A binding site made of exposed aromatic rings, small alanines and stretches of accessible backbone poses a mixed chemical problem: a binder has to cover nonpolar surface closely while finding partners for the polar groups it buries. We examined such a site on a DUF1990 domain-containing protein from Geobacteraceae, with a nanobody as the binder. All structures and binding outcomes were computed predictions, and none was measured in the laboratory.

Target sequence: MPEPRQHDLEISCQQILLPDASVYSVQWIDLPVSAAWQASPAFLLARYFKVVRRLTLGVVSPVMTPESVQFRVAGTRLALLAFSAPRFETAESAGAVHLGISGGILVQPGECDCGMFSILAAPGDGGVRVTVRLSDYCPLLLGSRNPSRLRKLCYGLTQSFFHKVVTVRYLASLYRELTGAKPHVAVKKVQVRQGADI

Starting nanobody: QVQLVESGGGLVQAGGSLRLSCAASGFTISGSPSWWYRQAPGKEREWVAAIYSSGSSTWYADSVKGRFTISRDNAKNTVYLQMNSLKPEDTAVYYCNVSRIGPDGDYSQYWGQGTQVTVSA

Structure prediction before any mutation:
């Protein structure tokens, strides 16, 4: 019997810089119905932590306390990013987990404490859509809400690229783990909001 | 030592009601998301209902919305599934799941052994 044709896994992606120098990023995949039951928001968040640890070769270590999540430099208490404790709730007709961005050395102090990192699971007919979303994030490299053209370029080549790579790798690894398949990964640019692509 | 024990399953006529319980021992369920799943013979396991951290945020599969209610009693360390207006297609083994993320970001989950629900026409 011929093997089924392997198809590309499409990872939809938008990452943009808004006029106020905040970042909006969204990526998603679609998992088949056979894998859908495994993709709870708690599982999805734990796998995100694992991928961050793996891709940084253990240099970045996620640590949870009752009040927060911190991405620390391993072996120290230095928080690169700090978040509120995970909130698990229904959002946009999906199960979701939210981490409010509250600080860390990669975040502009006092100006961007309203950022949100979210993972959503939209279970339903035909499977589940897993979405990773980052909104209202103001990275330190931008320096202000009115960054220079040079700072925008530096951010685009560094922090923005890293987040995009981490999230694409995360979604691909989820697909492989939950389905057992190893498809070719194709990133598809989408437009959910208007802004400057990064 | 860590256990989830489901109970409350059984045989019921279509249109009837059952209340499933999932009692946790050896760990505390407060603050953790909890799920009910079901698996009918020859079918994939599916999500039925979820209750999230606050207890007021809940999710239901379309096939059970309006008929099933998930709730949690943290004092009794127990998750419930109230099933009303039962249909023969609700026949399945029902599983409770509680998931936790530990201090190092590690994922743990606990499953019960399942409880059979059979709905006769």
């Amino acid at each position: 019997m011929p093997e089924p044709r392997q198809h590309d896994l499409e990872i939809s992606c938008q990452q943009i810089l808004l006029p106020d120098a905040s970042v909006y990023s969204v990526q998603w995949i679609d998992l088949p119905v056979s894998a859908a039951w495994q993709a709870s928001p708690a599982f999805l968040l734990a796998r995100y932590f694992k991928v961050v640890r793996r891709l940084t070769l253990g240099v970045v270590s996620p640590v949870m306390t009752p009040e927060s999540v911190q991405f620390r430099v391993a072996g120290t208490r230095l928080a690169l990013l700090a978040f509120s404790a995970p909130r698990f709730e229904t959002a946009e007709s999906a199960g979701a987990v939210h981490l409010g961005i509250s600080g860390g050395i990669l975040v502009q102090p006092g100006e961007c404490d309203c950022g949100m990192f979210s993972i959503l699971a939209a279970p339903g007919d035909g499977g589940v859509r897993v979405t990773v979303r980052l909104s209202d994030y103001c990275p330190l490299l931008l320096g202000s809400r009115n960054p220079s053209r040079l700072r925008k370029l530096c951010y685009g080549l560094t922090q923005s690229f890293f987040h995009k790579v981490v999230t694409v790798r995360y979604l691909a690894s989820l697909y492989r783990e939950l389905t057992g398949a190893k498809p070719h990964v194709a990133v598809k640019k989408v437009q959910v909001r208007q802004g400057a692509d990064i | 030592q860590v256990q989830l024990v489901e109970s409350g399953g059984g045989l019921v006529q279509a249109g009837g009601s059952l209340r499933l319980s999932c009692a946790a021992s050896g760990f505390t369920i407060s603050g953790s998301p909890s799920w009910w799943y079901r698996q009918a013979p020859g079918k994939e396991r599916e999500w039925v209902a979820a209750i999230y951290s606050s207890g007021s945020s809940t999710w239901y599969a379309d096939s059970v919305k309006g008929r099933f209610t998930i709730s949690r009693d943290n004092a009794k360390n127990t998750v419930y599934l109230q099933m009303n207006s039962l249909k023969p297609e609700d026949t399945a083994v029902y599983y409770c799941n509680v998931s936790r993320i530990g201090p190092d970001g590690d994922y743990s989950q606990y499953w019960g052994q399942g409880t059979q629900v059979t709905v006769s026409a």

Residues are numbered sequentially along each chain, not by an antibody scheme. Of the nanobody's binding loops, CDR1 initially lay against target residues 40–42 and Phe88, CDR2 against residues 88–90, and CDR3 against Met64 and the helix bearing Ala42 through Arg53. The framework covered target Trp37. A script chose the substitutions and applied each set to the running best.

## Trial 1: Y52L/S57A

Binder Tyr52 rested against target Phe88 and Glu89, while binder Ser57 touched Glu89 and hydrogen-bonded to the target's Thr90 backbone. Of the starting design and the Y52L/S57A variant, the better predicted binder was the starting design, by far. The variant could not be placed reliably. Losing either the ring or the serine hydroxyl may have loosened CDR2.

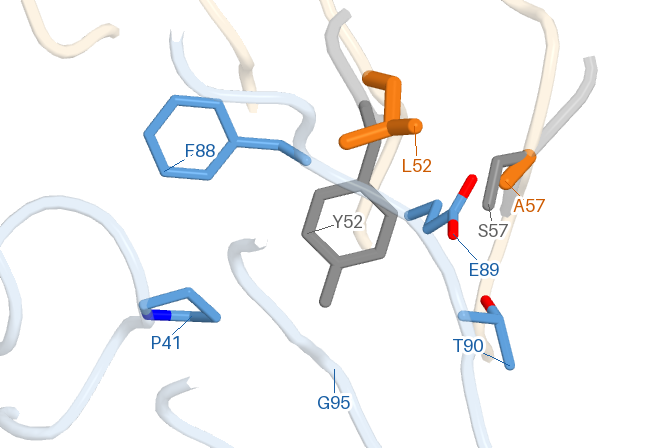
Y52L/S57A overlaid on the earlier pose near target Phe88, Glu89 and Thr90, with old side chains gray, new ones orange and target residues blue. The close-ups each come from a single predicted structure, whose polar contacts are dashed; some don't hold up in repeat predictions, and the text doesn't count them.

## Trial 2: Y52R/G105R

Arginines replaced binder Tyr52, next to target Phe88 and Glu89, and binder Gly105, which grazed target Ala46, Phe49 and Pro62. The resulting binder was predicted to grip far less firmly than the running best. No dependable pose emerged, perhaps because long cationic side chains suited these largely nonpolar patches poorly.

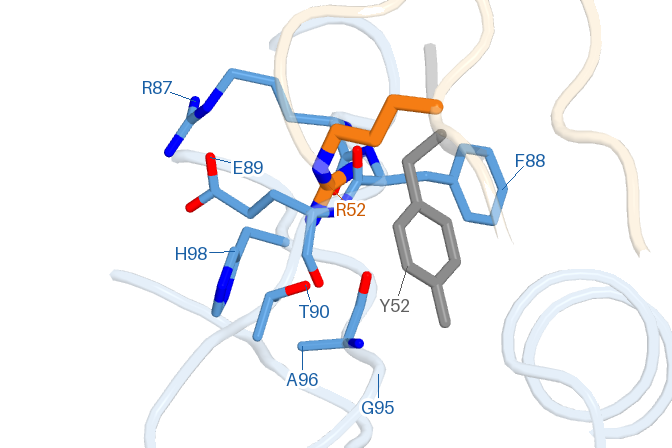
Y52R overlaid on the earlier pose near target Arg87, Phe88 and Glu89.

## Trial 3: P33N/I101V/Y107H

Binder Pro33 touched target Phe88, binder Ile101 met target Ala42, Leu45, Phe49 and Met64, and binder Tyr107 covered target Ala42, Phe43 and Ala46. Our model estimated that P33N/I101V/Y107H greatly diminished binding. The new contacts were uncertain. Each substitution plausibly reduced nonpolar packing, but their effects could not be separated.

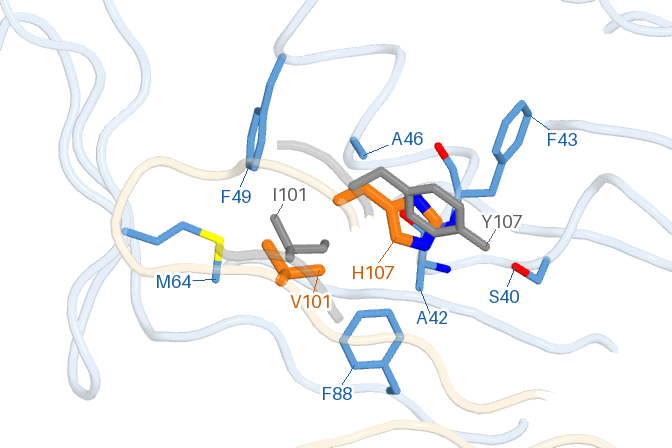
I101V/Y107H overlaid on the earlier pose near target Ala42, Phe43 and Met64.

## Trial 4: Y107R

Binder Tyr107, lying over target Ala42, Phe43 and Ala46, was changed alone. Y107R was expected to lower affinity sharply. The variant had no reliable placement, and a flexible, charged side chain was probably a poor cover for this hydrophobic helix face.

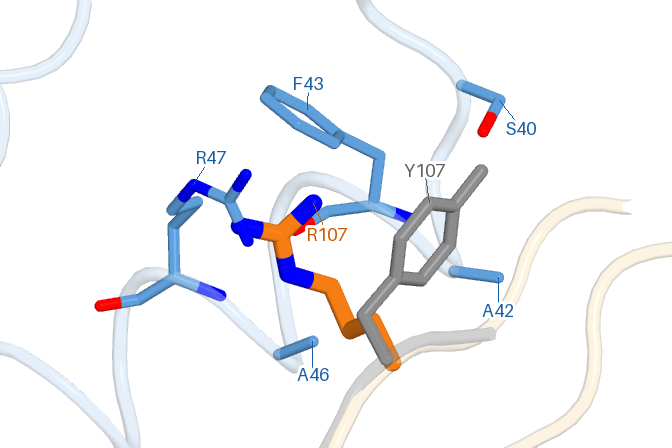
Y107R overlaid on the earlier pose near target Phe43, Ala46 and Arg47.

## Trial 5: P33E

Glutamate replaced binder Pro33, which had packed against target Phe88. Of the two designs, the variant was the better predicted binder, and it became the running best.

Glu33 only brushed target Ser40, Ala42 and Phe88. Binder Ser57 moved its hydrogen bond from the target's Thr90 backbone to that of Phe88, binder Ile101 gained target Ala46, and binder Tyr52 and Ser57 stopped packing against target Glu89. The carboxylate may have suited the nearby start of the target helix, since exposed backbone NH groups favor negative charge, although such light contacts did not establish this.

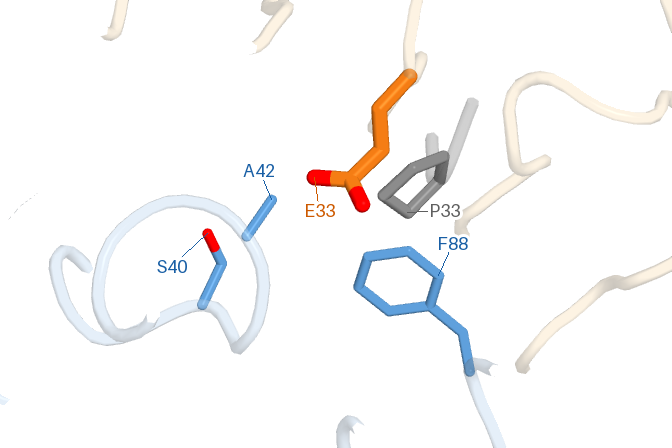
P33E near target Ser40, Ala42 and Phe88.

## Trial 6: Y52R/G105K/Y107G

Binder Tyr52 now leaned on target Phe88, binder Gly105 skimmed target Ala46, Phe49, Arg53 and Pro62, and binder Tyr107 still covered the helix. Y52R/G105K/Y107G yielded a much weaker modelled grip. No pose was trustworthy. Loss of both rings and added positive charge near target Arg53 were possible causes.

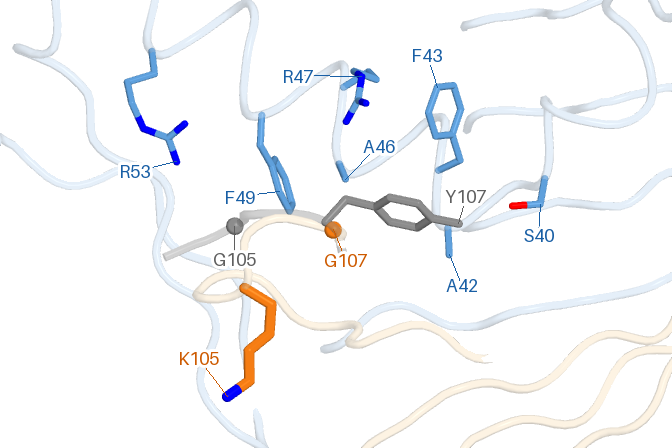
G105K/Y107G overlaid on the earlier pose near target Phe43, Phe49 and Arg53.

## Trial 7: T58I/G105H

Binder Thr58 lightly touched target Thr90, and binder Gly105 sat near target Phe49, Arg53 and Pro62. The model estimated that T58I/G105H reduced binding substantially. The complex was poorly defined, and the faint original contacts did not explain the loss, though position 105 may have lacked room for a side chain.

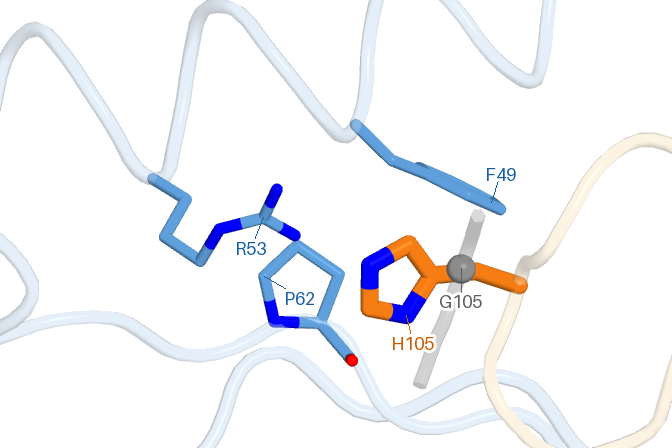
G105H near target Phe49, Arg53 and Pro62.

## Trial 8: E33F

Binder Glu33, loosely adjoining target Ser40, Ala42 and Phe88, became phenylalanine. This was expected to lower affinity greatly. No credible pose showed the new ring pairing with Phe88, and it may have been too bulky or too nonpolar for the position.

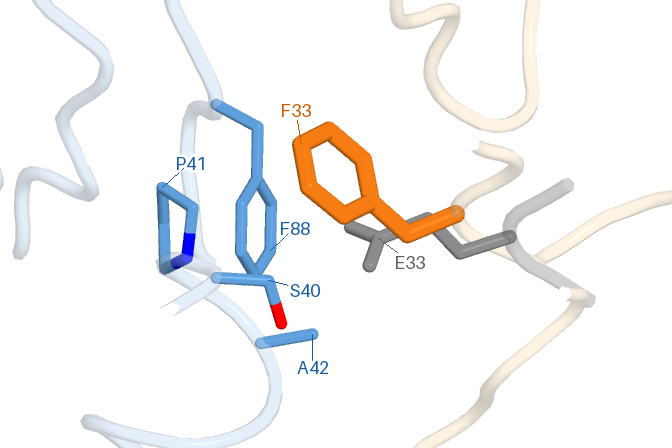
E33F near target Ser40, Pro41, Ala42 and Phe88.

## Trial 9: E33V

The smaller hydrophobe valine replaced binder Glu33 beside target Ser40, Ala42 and Phe88. Between the running best and E33V, the prediction strongly favored the running best. Val33 did pack against Phe88, as proline had, suggesting that this contact was worth less than the acidic group.

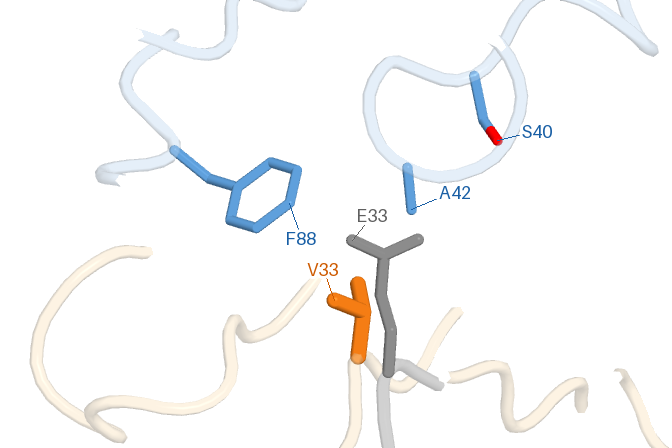
E33V near target Ser40, Ala42 and Phe88.

## Trial 10: E33F/T58D/Y107W

These substitutions altered binder Glu33 near target Ser40, binder Thr58 near target Thr90, and binder Tyr107 on the helix. They yielded a binder predicted to hold far less firmly. Its placement was unresolved. Because E33F had been damaging alone, little could be inferred about the other two.

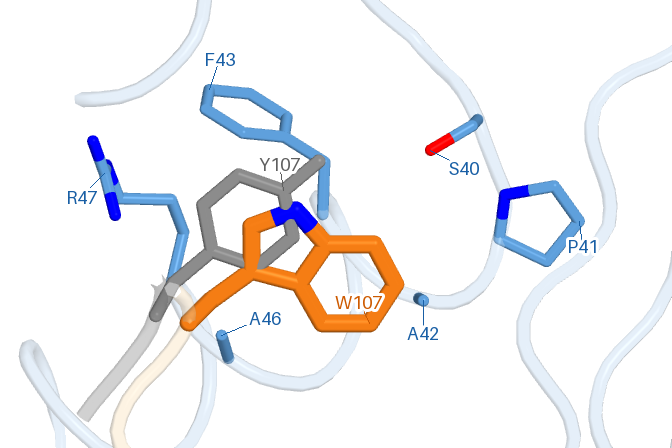
Y107W overlaid on the earlier pose near target Ala42, Phe43 and Ala46.

## Trial 11: I101M/D104W

Binder Ile101 nestled among target Ala42, Leu45, Ala46, Phe49 and Met64, and the backbone of binder Asp104 hydrogen-bonded to target Arg53. Our model estimated that I101M/D104W severely diminished binding. It gave no dependable contacts. Methionine may have fitted less snugly than branched isoleucine, or losing the acid near Arg53 may have mattered.

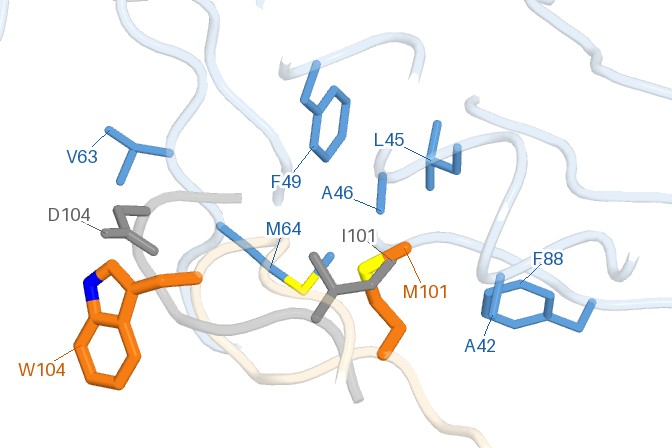
I101M/D104W near target Leu45, Phe49 and Met64.

## Trial 12: Y52H/P103Y

Binder Tyr52 touched target Phe88, and binder Pro103 shared a backbone-to-backbone hydrogen bond with target Met64. Y52H/P103Y was expected to cause a large drop in affinity. With the pose uncertain, poorer packing by histidine could not be distinguished from crowding by tyrosine at the CDR3 tip.

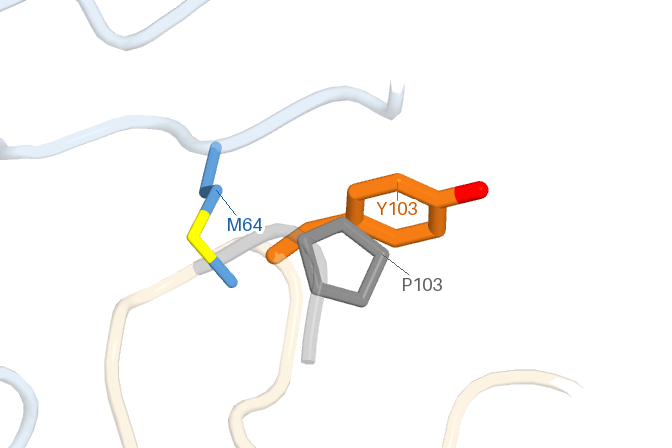
P103Y near target Met64.

## Trial 13: Y52M/I101G/Y107G

Binder Tyr52 met target Phe88, while binder Ile101 and Tyr107 together covered the helix's nonpolar face. Of the running best and Y52M/I101G/Y107G, the former was much the better computed binder. The variant found no convincing position, probably because the glycines removed packing surface and made CDR3 more flexible, although Y52M may have contributed.

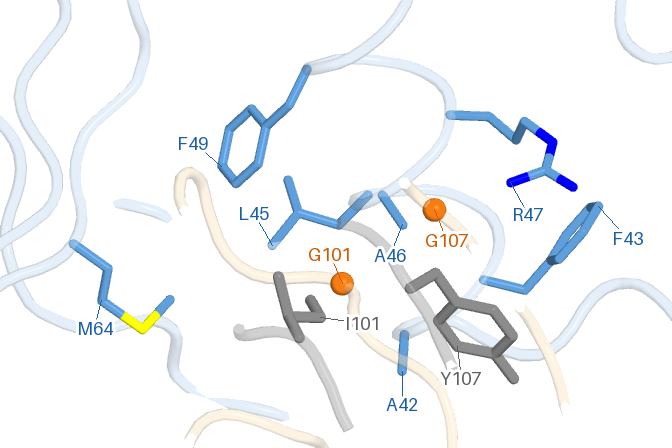
I101G/Y107G near target Ala42, Phe43, Leu45 and Phe49.

## Trial 14: E33F/S57R

Binder Glu33 bordered target Ser40, Ala42 and Phe88, and binder Ser57 hydrogen-bonded to the Phe88 backbone. E33F/S57R gave a far looser predicted grip. No contacts could be assigned, and E33F alone could have accounted for the result.

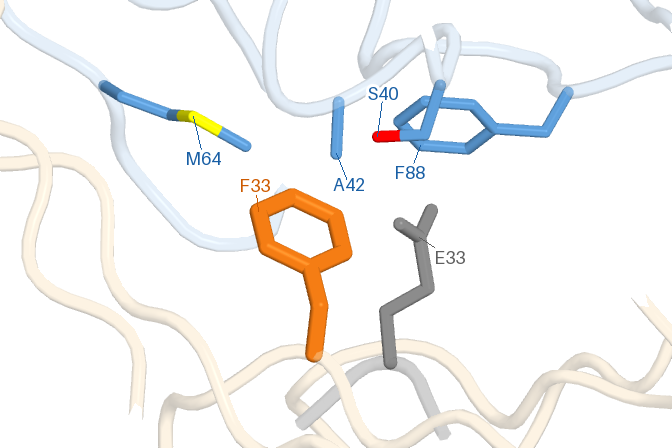
E33F near target Ser40, Ala42, Met64 and Phe88.

## Trial 15: E33S

Small, neutral serine replaced binder Glu33 at the edge of target Ser40, Ala42 and Phe88. The model estimated that E33S weakened binding greatly. Ser33 merely grazed Phe88, binder Tyr52 gained target Thr90, and binder Ser57 lost its bond to the Phe88 backbone. Polarity alone apparently could not replace glutamate's charge or reach.

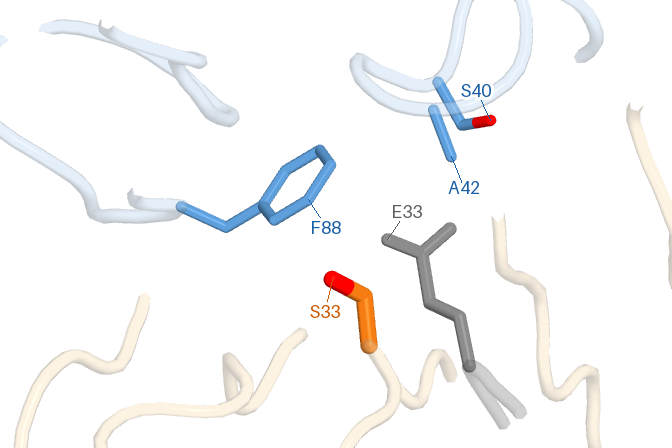
E33S near target Ser40, Ala42 and Phe88.

## Trial 16: P103S

Binder Pro103, bonded through its backbone to that of target Met64, became serine. P103S was expected to leave affinity essentially intact, and it was not carried forward. Ser103 kept the bond, which likely explained the tolerance, since a main-chain interaction need not depend on the proline ring. Binder Ser54 took over from Ser57 in bonding to the target's Phe88 backbone, and binder Trp35 lost its packing against target Pro41.

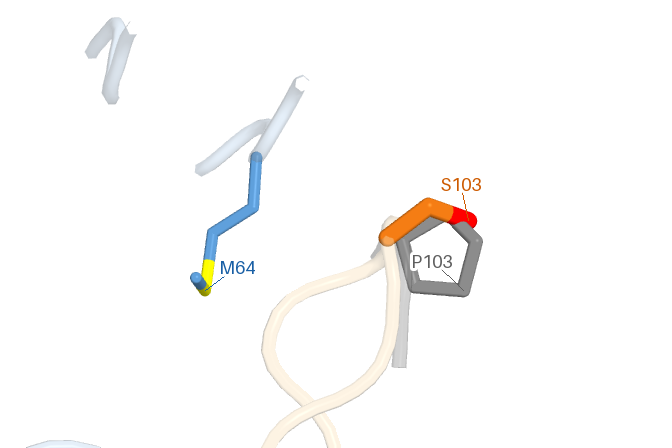
P103S near target Met64.

## Trial 17: S30E/G102S/Y107L

Binder Ser30 had no consistent target contact, binder Gly102 brushed target Met64, and binder Tyr107 covered target Ala42, Phe43 and Ala46. Of the two designs, the S30E/G102S/Y107L variant was the better predicted binder and became the running best.

Glu30 still lacked a steady partner, Ser102 still brushed Met64, and binder Trp35 no longer packed against target Pro41. Leu107 covered the same patch as tyrosine, suggesting that an aliphatic hydrophobe could serve there. These contacts did not explain the gain, and no single substitution could be credited.

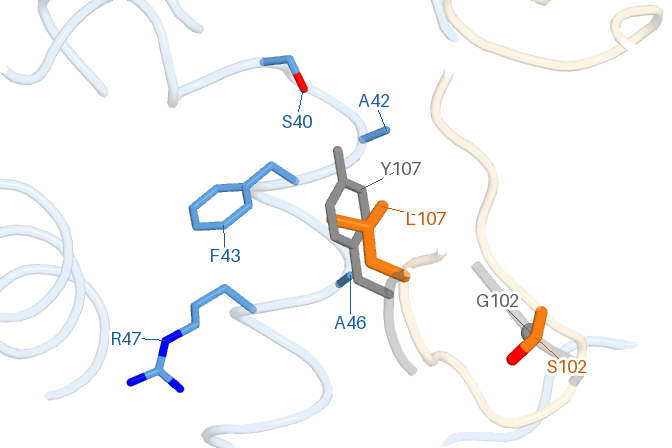
G102S/Y107L with target Ala42, Phe43 and Ala46.

## Trial 18: E33D/L107Y

In the running best, binder Glu33 now hydrogen-bonded to target Ser40 and the Ala42 backbone and packed against Ala42, while binder Leu107 covered target Ala42, Phe43 and Ala46. E33D/L107Y yielded a binder predicted to grip more firmly, and both substitutions were kept.

Asp33 retained the Ser40 bond, Tyr107 covered the same patch, and the pose shifted. Binder Trp35 moved from target Ser40 to Trp37, and binder Tyr52 gained a hydrogen bond to the target's Trp37 backbone and packing against Ala39. Framework Glu44 and Arg45 lost their contacts with target Ser34 and Trp37, respectively. The shorter acid may have let the nanobody settle differently, but its effect was not isolated from that of the restored tyrosine.

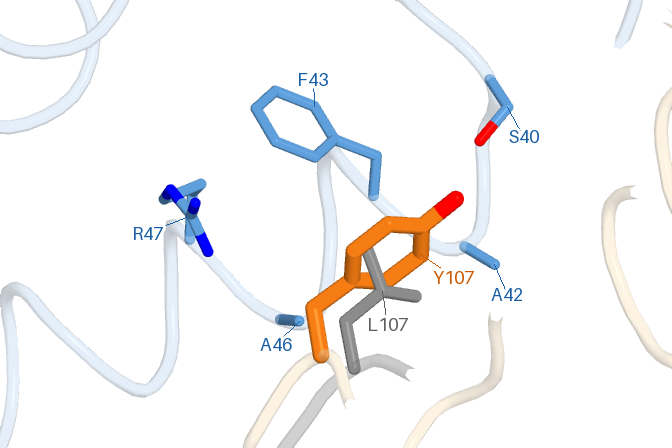
L107Y near target Ala42, Phe43 and Ala46.

## The resulting design

The trial 18 variant was the overall best, with far better predicted binding than the starting nanobody. It differed from the start by S30E/P33D/G102S.

Final nanobody: QVQLVESGGGLVQAGGSLRLSCAASGFTIEGSDSWWYRQAPGKEREWVAAIYSSGSSTWYADSVKGRFTISRDNAKNTVYLQMNSLKPEDTAVYYCNVSRISPDGDYSQYWGQGTQVTVSA

Its interface was modelled with confidence. In CDR2, Tyr52 hydrogen-bonded to the backbone of target Ala36 and Trp37 and lay against target residues 39–41. Binder Ser54 met target Phe88 and Thr90, and binder Ser57 bonded to the target's Ala94 backbone. In CDR3, Asp106 formed a salt bridge with target Arg53.

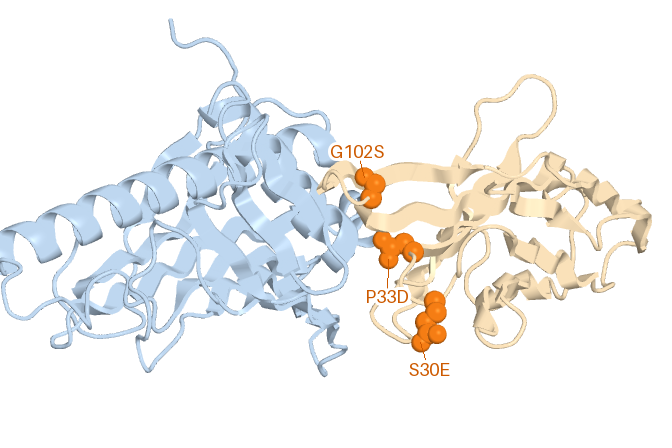
The whole final complex, with the target pale blue, the binder pale orange and side chains that differ from the start as orange spheres.

## What this target wants from a binder

The predictions most clearly favored an acid at binder position 33, able to hydrogen-bond to target Ser40 just before the helix. Glutamate outperformed proline, phenylalanine, valine and serine, and aspartate served in the best design. Along the helix they favored hydrophobic cover, with tyrosine or leucine at binder position 107 and isoleucine at 101, although Ile101 was only ever changed in combination.

Binder Trp35, Trp47 and Trp59, which were never varied, surrounded target Trp37, and binder Tyr52 supplied both packing and hydrogen bonds nearby. At the CDR3 tip, the backbones of positions 103 and 104 engaged target Met64 and Arg53, supported by the charge of binder Asp106. Proline and serine did about equally well at 103.

The predictions argued against removing the acid at binder position 33 or placing arginine at 107. Less conclusively, since the substitutions came in groups, they also disfavored replacing binder Tyr52 or Ile101, stripping position 107 to glycine, and adding bulky side chains at positions 103–105.